The site on this target, a multi-ubiquitin domain-containing protein from Actinomycetes, combines exposed strands with a C-terminal tail in which a phenylalanine lies among basic residues. A binder therefore had to cover nonpolar surface while accommodating considerable positive charge.

Target sequence: MSAIHTSADIDDPSGRHPGEQRTEFVFDVDGTTYEHNHPTITGAEIMAIAGISSSNGLIQILPDGTRKTIAPDETVHLVPGAQFKRRPRFKRG

Starting 83-residue minibinder: MSKAERKALVKSILDDIIKKGVKAGIYDEETAKKVRAVADAAGDDEEFEKALEKLIEKNKNDSRFVTQGEWLLEDVREELAKQ

Modelled complex:
Amino acid sequence: MSAIHTSADIDDPSGRHPGEQRTEFVFDVDGTTYEHNHPTITGAEIMAIAGISSSNGLIQILPDGTRKTIAPDETVHLVPGAQFKRRPRFKRG
Amino acid sequence: MSKAERKALVKSILDDIIKKGVKAGIYDEETAKKVRAVADAAGDDEEFEKALEKLIEKNKNDSRFVTQGEWLLEDVREELAKQ
């Protein structure tokens, strides 16, 4: 087993293979676009990717403008235009 | 502050949180209704917090209710701490 062949194929910085298709799913959090390599994602994963504390929470903005809570363990399908925001914190007054 | 006064305080804080939170899409109407009922039944702020914690545990299989309930409890606690 030659380390030369292994380094030439395995160490390729691109990491891609001819004919490989990476299925990239995009979503927006607070105006920033992120990529995901699976058609579903959990609320906890979204928050981790976006740097949102899990205690802050997450809401989804649907295409019709309605808003809904996304629980940390909730599975979300990344359809085109998936848009989220951190939970706005309560401010009295 | 008497128990009755602390109950009135919790209900005032909760009303403000719910009005703003439902409008902002943070809380759904069903959650808001259930939590208002807890505040109506509780005798003061300590009873409210305990009762809401129990309601959250009772509904542990409803992830959205648990999530919204915990946020609402946090917001109420933060406002009470300012008093």

The starting design met the site through helix 1, the following loop and helix 4. All structures and outcomes described here are computed predictions that have not been tested experimentally.

## Candidate 1: Asp62→Ser

Carrying Asp62→Ser, the complex was predicted to be about as stable as with the current lead, the starting design. Neither side chain at this binder loop position made steady contact with the target. The edit was not kept.

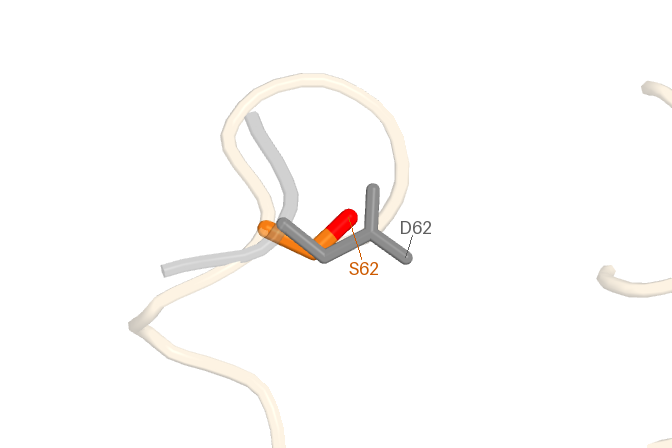
Asp62→Ser, with no target residue near enough to draw; close-ups show old side chains gray, new ones orange and target residues blue. The close-ups each come from a single predicted structure, whose polar contacts are dashed; the discussion ignores those that don't recur across predictions.

## Candidate 2: Asp16→Arg

The predicted verdict on Asp16→Arg was greatly reduced binding. In helix 1, the aspartate had rested against target Phe90 and formed a salt bridge with target Arg92. The variant could not be placed reliably, plausibly because a positive charge now faced the basic tail.

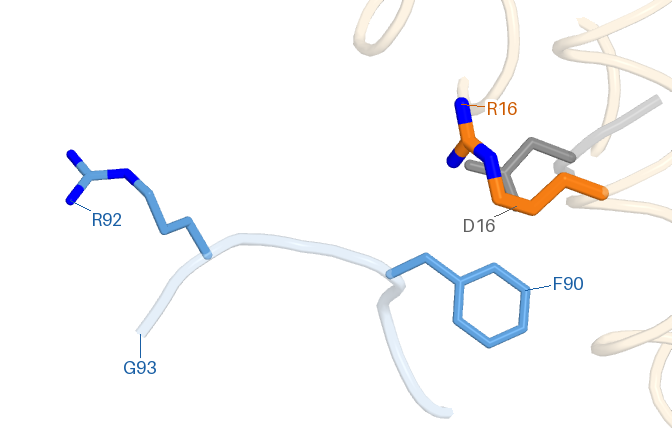
Asp16→Arg with target Phe90, Arg92 and Gly93.

## Candidate 3: Leu14→Val + Arg64→Glu + Glu70→Lys

For the Leu14→Val + Arg64→Glu + Glu70→Lys variant, modelled binding was essentially unchanged, and the lead stayed. Binder positions 14 (helix 1) and 70 (helix 4) made no steady target contact. In helix 4, Arg64 had paired with target Glu74 and hydrogen-bonded to the target Thr69 backbone, but lay near the like-charged target Lys68. Glu64 gave up both the pairing and the repulsion while still bonding to Thr69, so gains and losses may have cancelled.

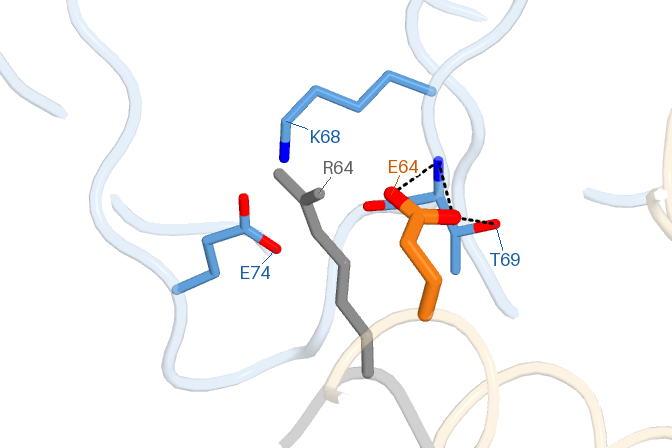
Arg64→Glu with target Lys68, Thr69 and Glu74.

## Candidate 4: Asp62→Ser + Arg64→Glu + Glu70→Lys

Asp62→Ser + Arg64→Glu + Glu70→Lys gave a binder predicted to be tighter, and it became the current lead. Binder Glu64 only grazed target Thr69, and positions 62 and 70 stayed out of contact. Binder Trp71 gained packing on target Ile59, and binder Asp75 a salt bridge with target Arg89. Both gains had also appeared in candidate 3, so they did not explain the improvement, and no single edit could be credited.

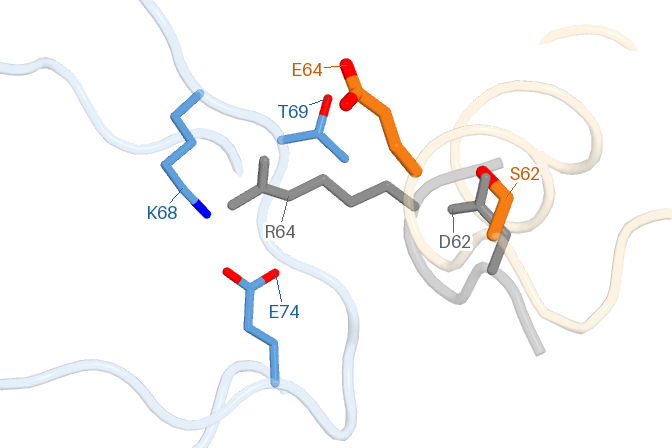
Arg64→Glu and Asp62→Ser with target Lys68, Thr69 and Glu74.

## Candidate 5: Ile26→Leu + Gln68→Leu + Glu78→Lys

When Ile26→Leu + Gln68→Leu + Glu78→Lys was introduced, the predicted complex was far weaker, with no dependable binding geometry. The binder's loop residue Ile26 had packed against target Ile59, Arg87 and Pro88. In helix 4, Gln68 had hydrogen-bonded to target Thr69, and Glu78 had paired with target Arg89. Altered shape, a lost polar group or reversed charge could each have been responsible.

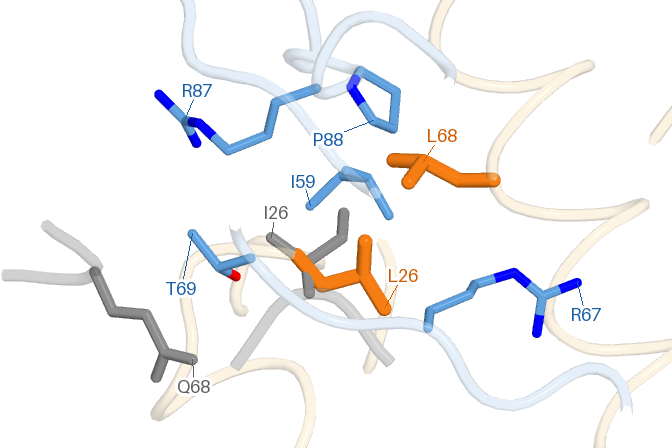
Ile26→Leu and Gln68→Leu with target Ile59, Arg67, Thr69, Arg87 and Pro88.

## Candidate 6: Glu64→Ser

Carrying Glu64→Ser, the modelled complex appeared much less stable than the current lead's. No trustworthy placement emerged, although the glutamate had merely brushed target Thr69. So slight a contact did not account for the loss.

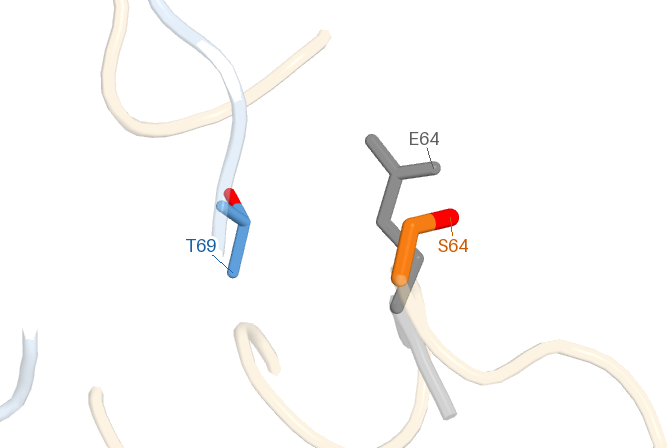
Glu64→Ser with target Thr69.

## Candidate 7: Asp75→His

The computed verdict on Asp75→His was sharply reduced binding. This helix 4 aspartate had formed salt bridges with target Arg87 and Arg89 and lain against target Phe90. The variant's position was uncertain, probably because a larger, mostly neutral ring could not replace the carboxylate.

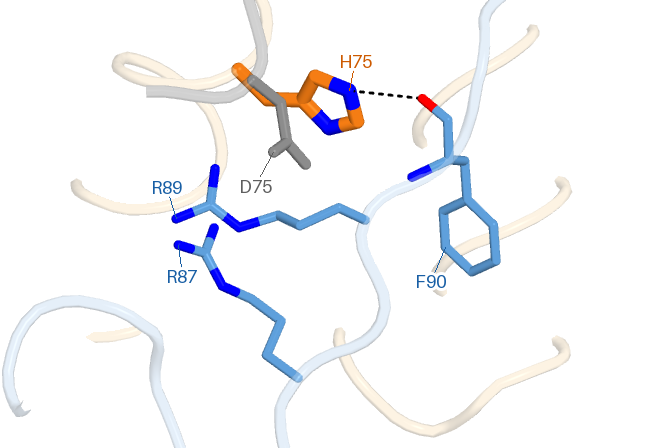
Asp75→His with target Arg87, Arg89 and Phe90.

## Candidate 8: Asp28→Ser

For the Asp28→Ser variant, the interface was predicted to bind better, and the edit was carried forward. This binder loop position had no steady target contact before or after, but binder Glu79 gained packing against target Arg92. Any benefit was presumably indirect.

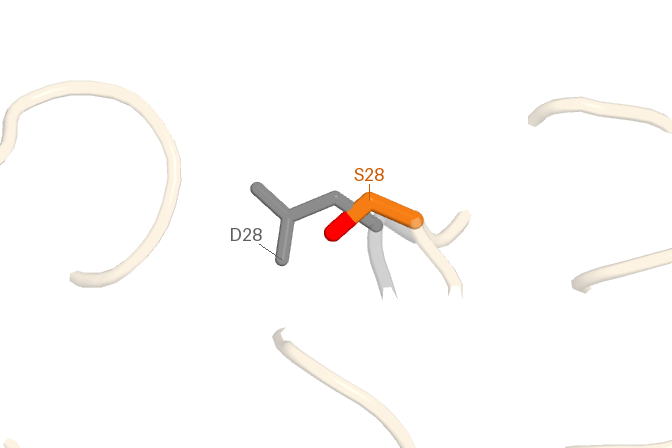
Asp28→Ser, with no target residue close enough to draw.

## Candidate 9: Leu52→Ser

Leu52→Ser yielded a binder expected to be tighter than the current lead, which it replaced. The position, in helix 3, lay outside the interface. Nevertheless, binder Ile17 gained contact with target Lys91, and binder Lys20 a hydrogen bond to the target Gly93 backbone. At target Arg67, packing by binder Ile26 replaced a backbone hydrogen bond from binder Ala24. The smaller side chain may have let the helices settle differently.

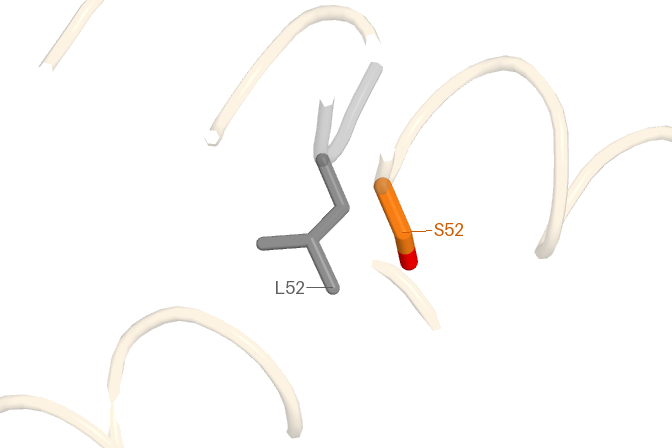
Leu52→Ser, with no target residue within drawing range.

## Candidate 10: Ser12→Leu + Asp16→Ser + Glu79→Ser

When Ser12→Leu + Asp16→Ser + Glu79→Ser was introduced, the modelled complex was weaker. In helix 1, Leu12 lost the serine's hydrogen bond to target Arg92, while Ser16 preserved the aspartate's contacts with target Arg92 and Gly93. In helix 4, Ser79 still bonded to the Arg92 backbone but no longer packed on target Lys91 and Arg92. Removing negative charge beside the tail may also have contributed, though no edit was isolated.

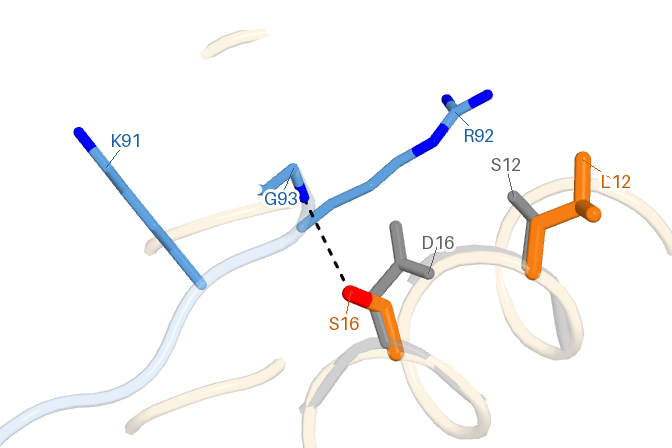
Asp16→Ser and Ser12→Leu with target Lys91, Arg92 and Gly93.

## Candidate 11: Gly25→Pro

Carrying Gly25→Pro, the complex was predicted to be far less stable. Both residues, in the loop after helix 1, scarcely reached target Arg67. Binder Ile13 and Asp16 lost their packing on target Arg92, and Asp16 exchanged its bond to target Gly93 for a salt bridge with Arg92. The turn may have required backbone angles that favor glycine.

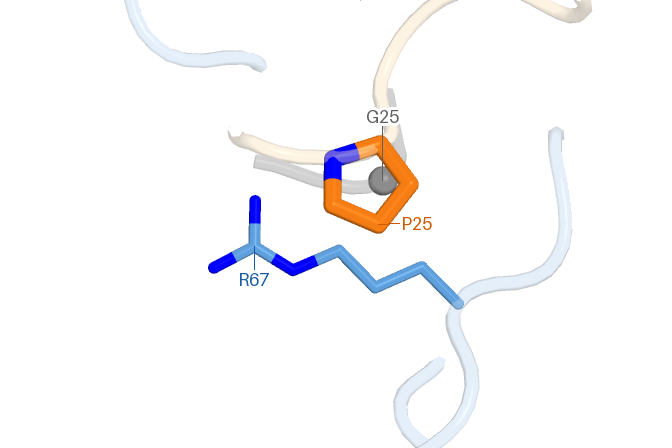
Gly25→Pro with target Arg67.

## Candidate 12: Lys20→Ala

The predicted verdict on Lys20→Ala was reduced binding. Alanine at this helix 1 position still touched target Phe90 but lost the hydrogen bonds to the backbone of target Lys91 and Gly93. The lysine's reach and amino group apparently helped secure the tail, despite the tail's own positive charge.

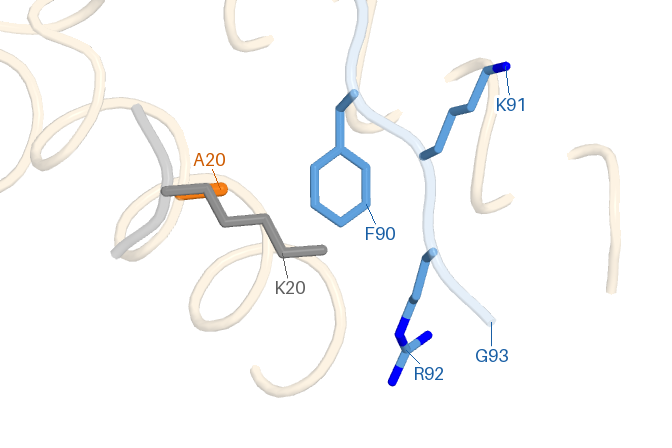
Lys20→Ala with target Phe90, Lys91, Arg92 and Gly93.

## Candidate 13: Gly25→Tyr

For the Gly25→Tyr variant, computed binding was worse. The ring added nothing to the marginal contact with target Arg67. Binder Ile26 lost its packing there, and binder Asp75 its hydrogen bond to the target Phe90 backbone, again consistent with a disturbed turn.

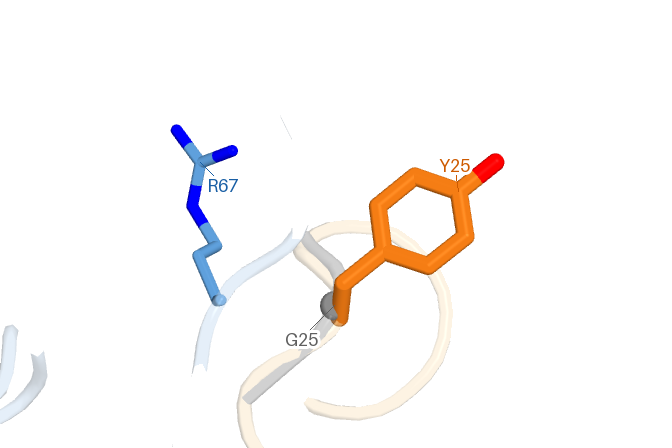
Gly25→Tyr with target Arg67.

## Candidate 14: Gly25→Ile

Gly25→Ile produced a binder predicted to be much looser than the current lead. Isoleucine also only skimmed target Arg67, while binder Asp16, Ile17 and Ile26 lost packing on target Arg92, Lys91 and Arg67, respectively. Proline and β-branched isoleucine restrict the backbone more than tyrosine does, which could explain their larger penalties.

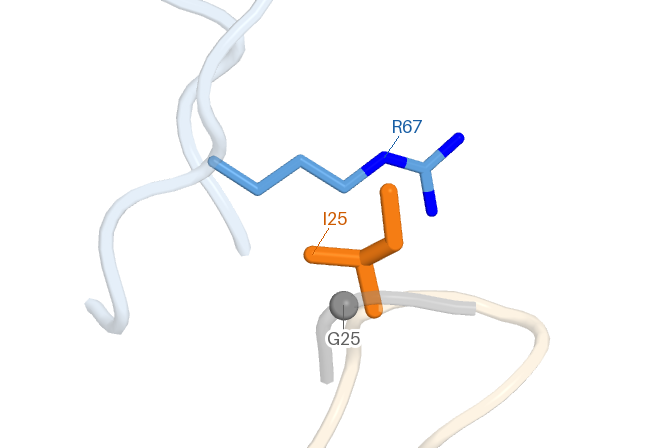
Gly25→Ile with target Arg67.

## Candidate 15: Asp75→Trp

When Asp75→Trp was introduced, the predicted complex was far weaker and had no well-defined arrangement. In the current lead, the aspartate paired with target Arg87, packed against target Phe90 and hydrogen-bonded to its backbone. As with histidine, a bulky ring seemed a poor substitute for a compact acid.

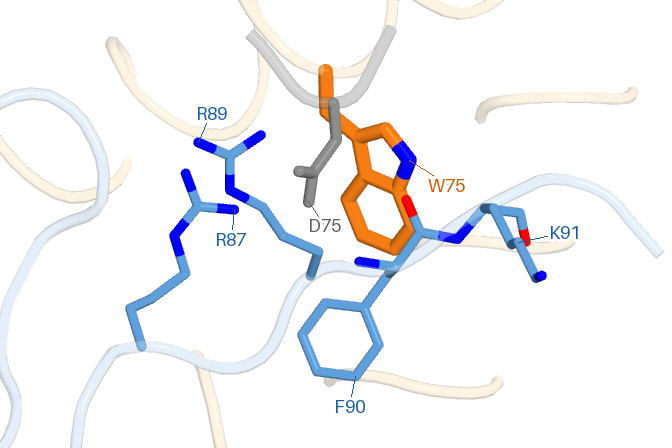
Asp75→Trp, laid onto the earlier design's pose, with target Arg87, Arg89, Phe90 and Lys91.

## Candidate 16: Ser63→Thr + Glu64→Gln + Gln68→Glu

Carrying Ser63→Thr + Glu64→Gln + Gln68→Glu, all in helix 4, the modelled complex appeared much less stable. Binder positions 63 and 64 lost their faint contacts with target Ala71 and Thr69, respectively. Glu68 hardly reached Thr69, where the glutamine had packed and hydrogen-bonded, and binder Trp71 lost contact with target Ile59. The helix probably sat less well on the strands, but the edits could not be separated.

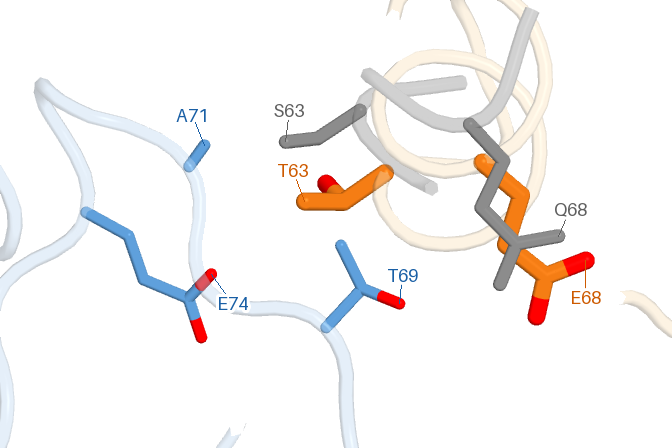
Gln68→Glu and Ser63→Thr with target Thr69, Ala71 and Glu74.

## Best design and preferences of the site

Candidate 9 was the best design, carrying Asp28→Ser + Leu52→Ser + Asp62→Ser + Arg64→Glu + Glu70→Lys. It was predicted to bind far better than the start, with a confidently modelled interface, although none of these positions made substantial target contact.

Final sequence: MSKAERKALVKSILDDIIKKGVKAGIYSEETAKKVRAVADAAGDDEEFEKASEKLIEKNKNSSEFVTQGKWLLEDVREELAKQ

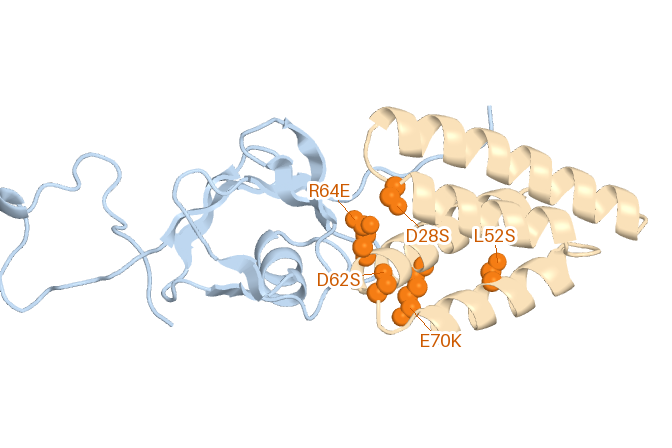
The final complex, with the target pale blue, the binder pale orange and side chains that differ from the start as orange spheres.

The predictions favored a binder with acids along the basic tail: compact Asp75 at target Arg87, Glu78 at target Arg89, and Asp16 and Glu79 beside target Arg92. Binder Lys20 and Ser12 supplied further hydrogen bonds to the tail. Binder Ile17, Ala24, Ile26 and Tyr27 surrounded target Phe90 with nonpolar surface, while aromatic Trp71 covered target Gly57 to Ile59 and the amide of binder Gln68 bonded to target Thr69. Several of these preferences rested only on contacts or combined edits.

Single edits argued against arginine at binder position 16, aromatic rings at 75, shortening Lys20 or Glu64, and replacing Gly25. Overall, the predictions favored preserving the contact residues and the glycine turn while adjusting positions outside the interface.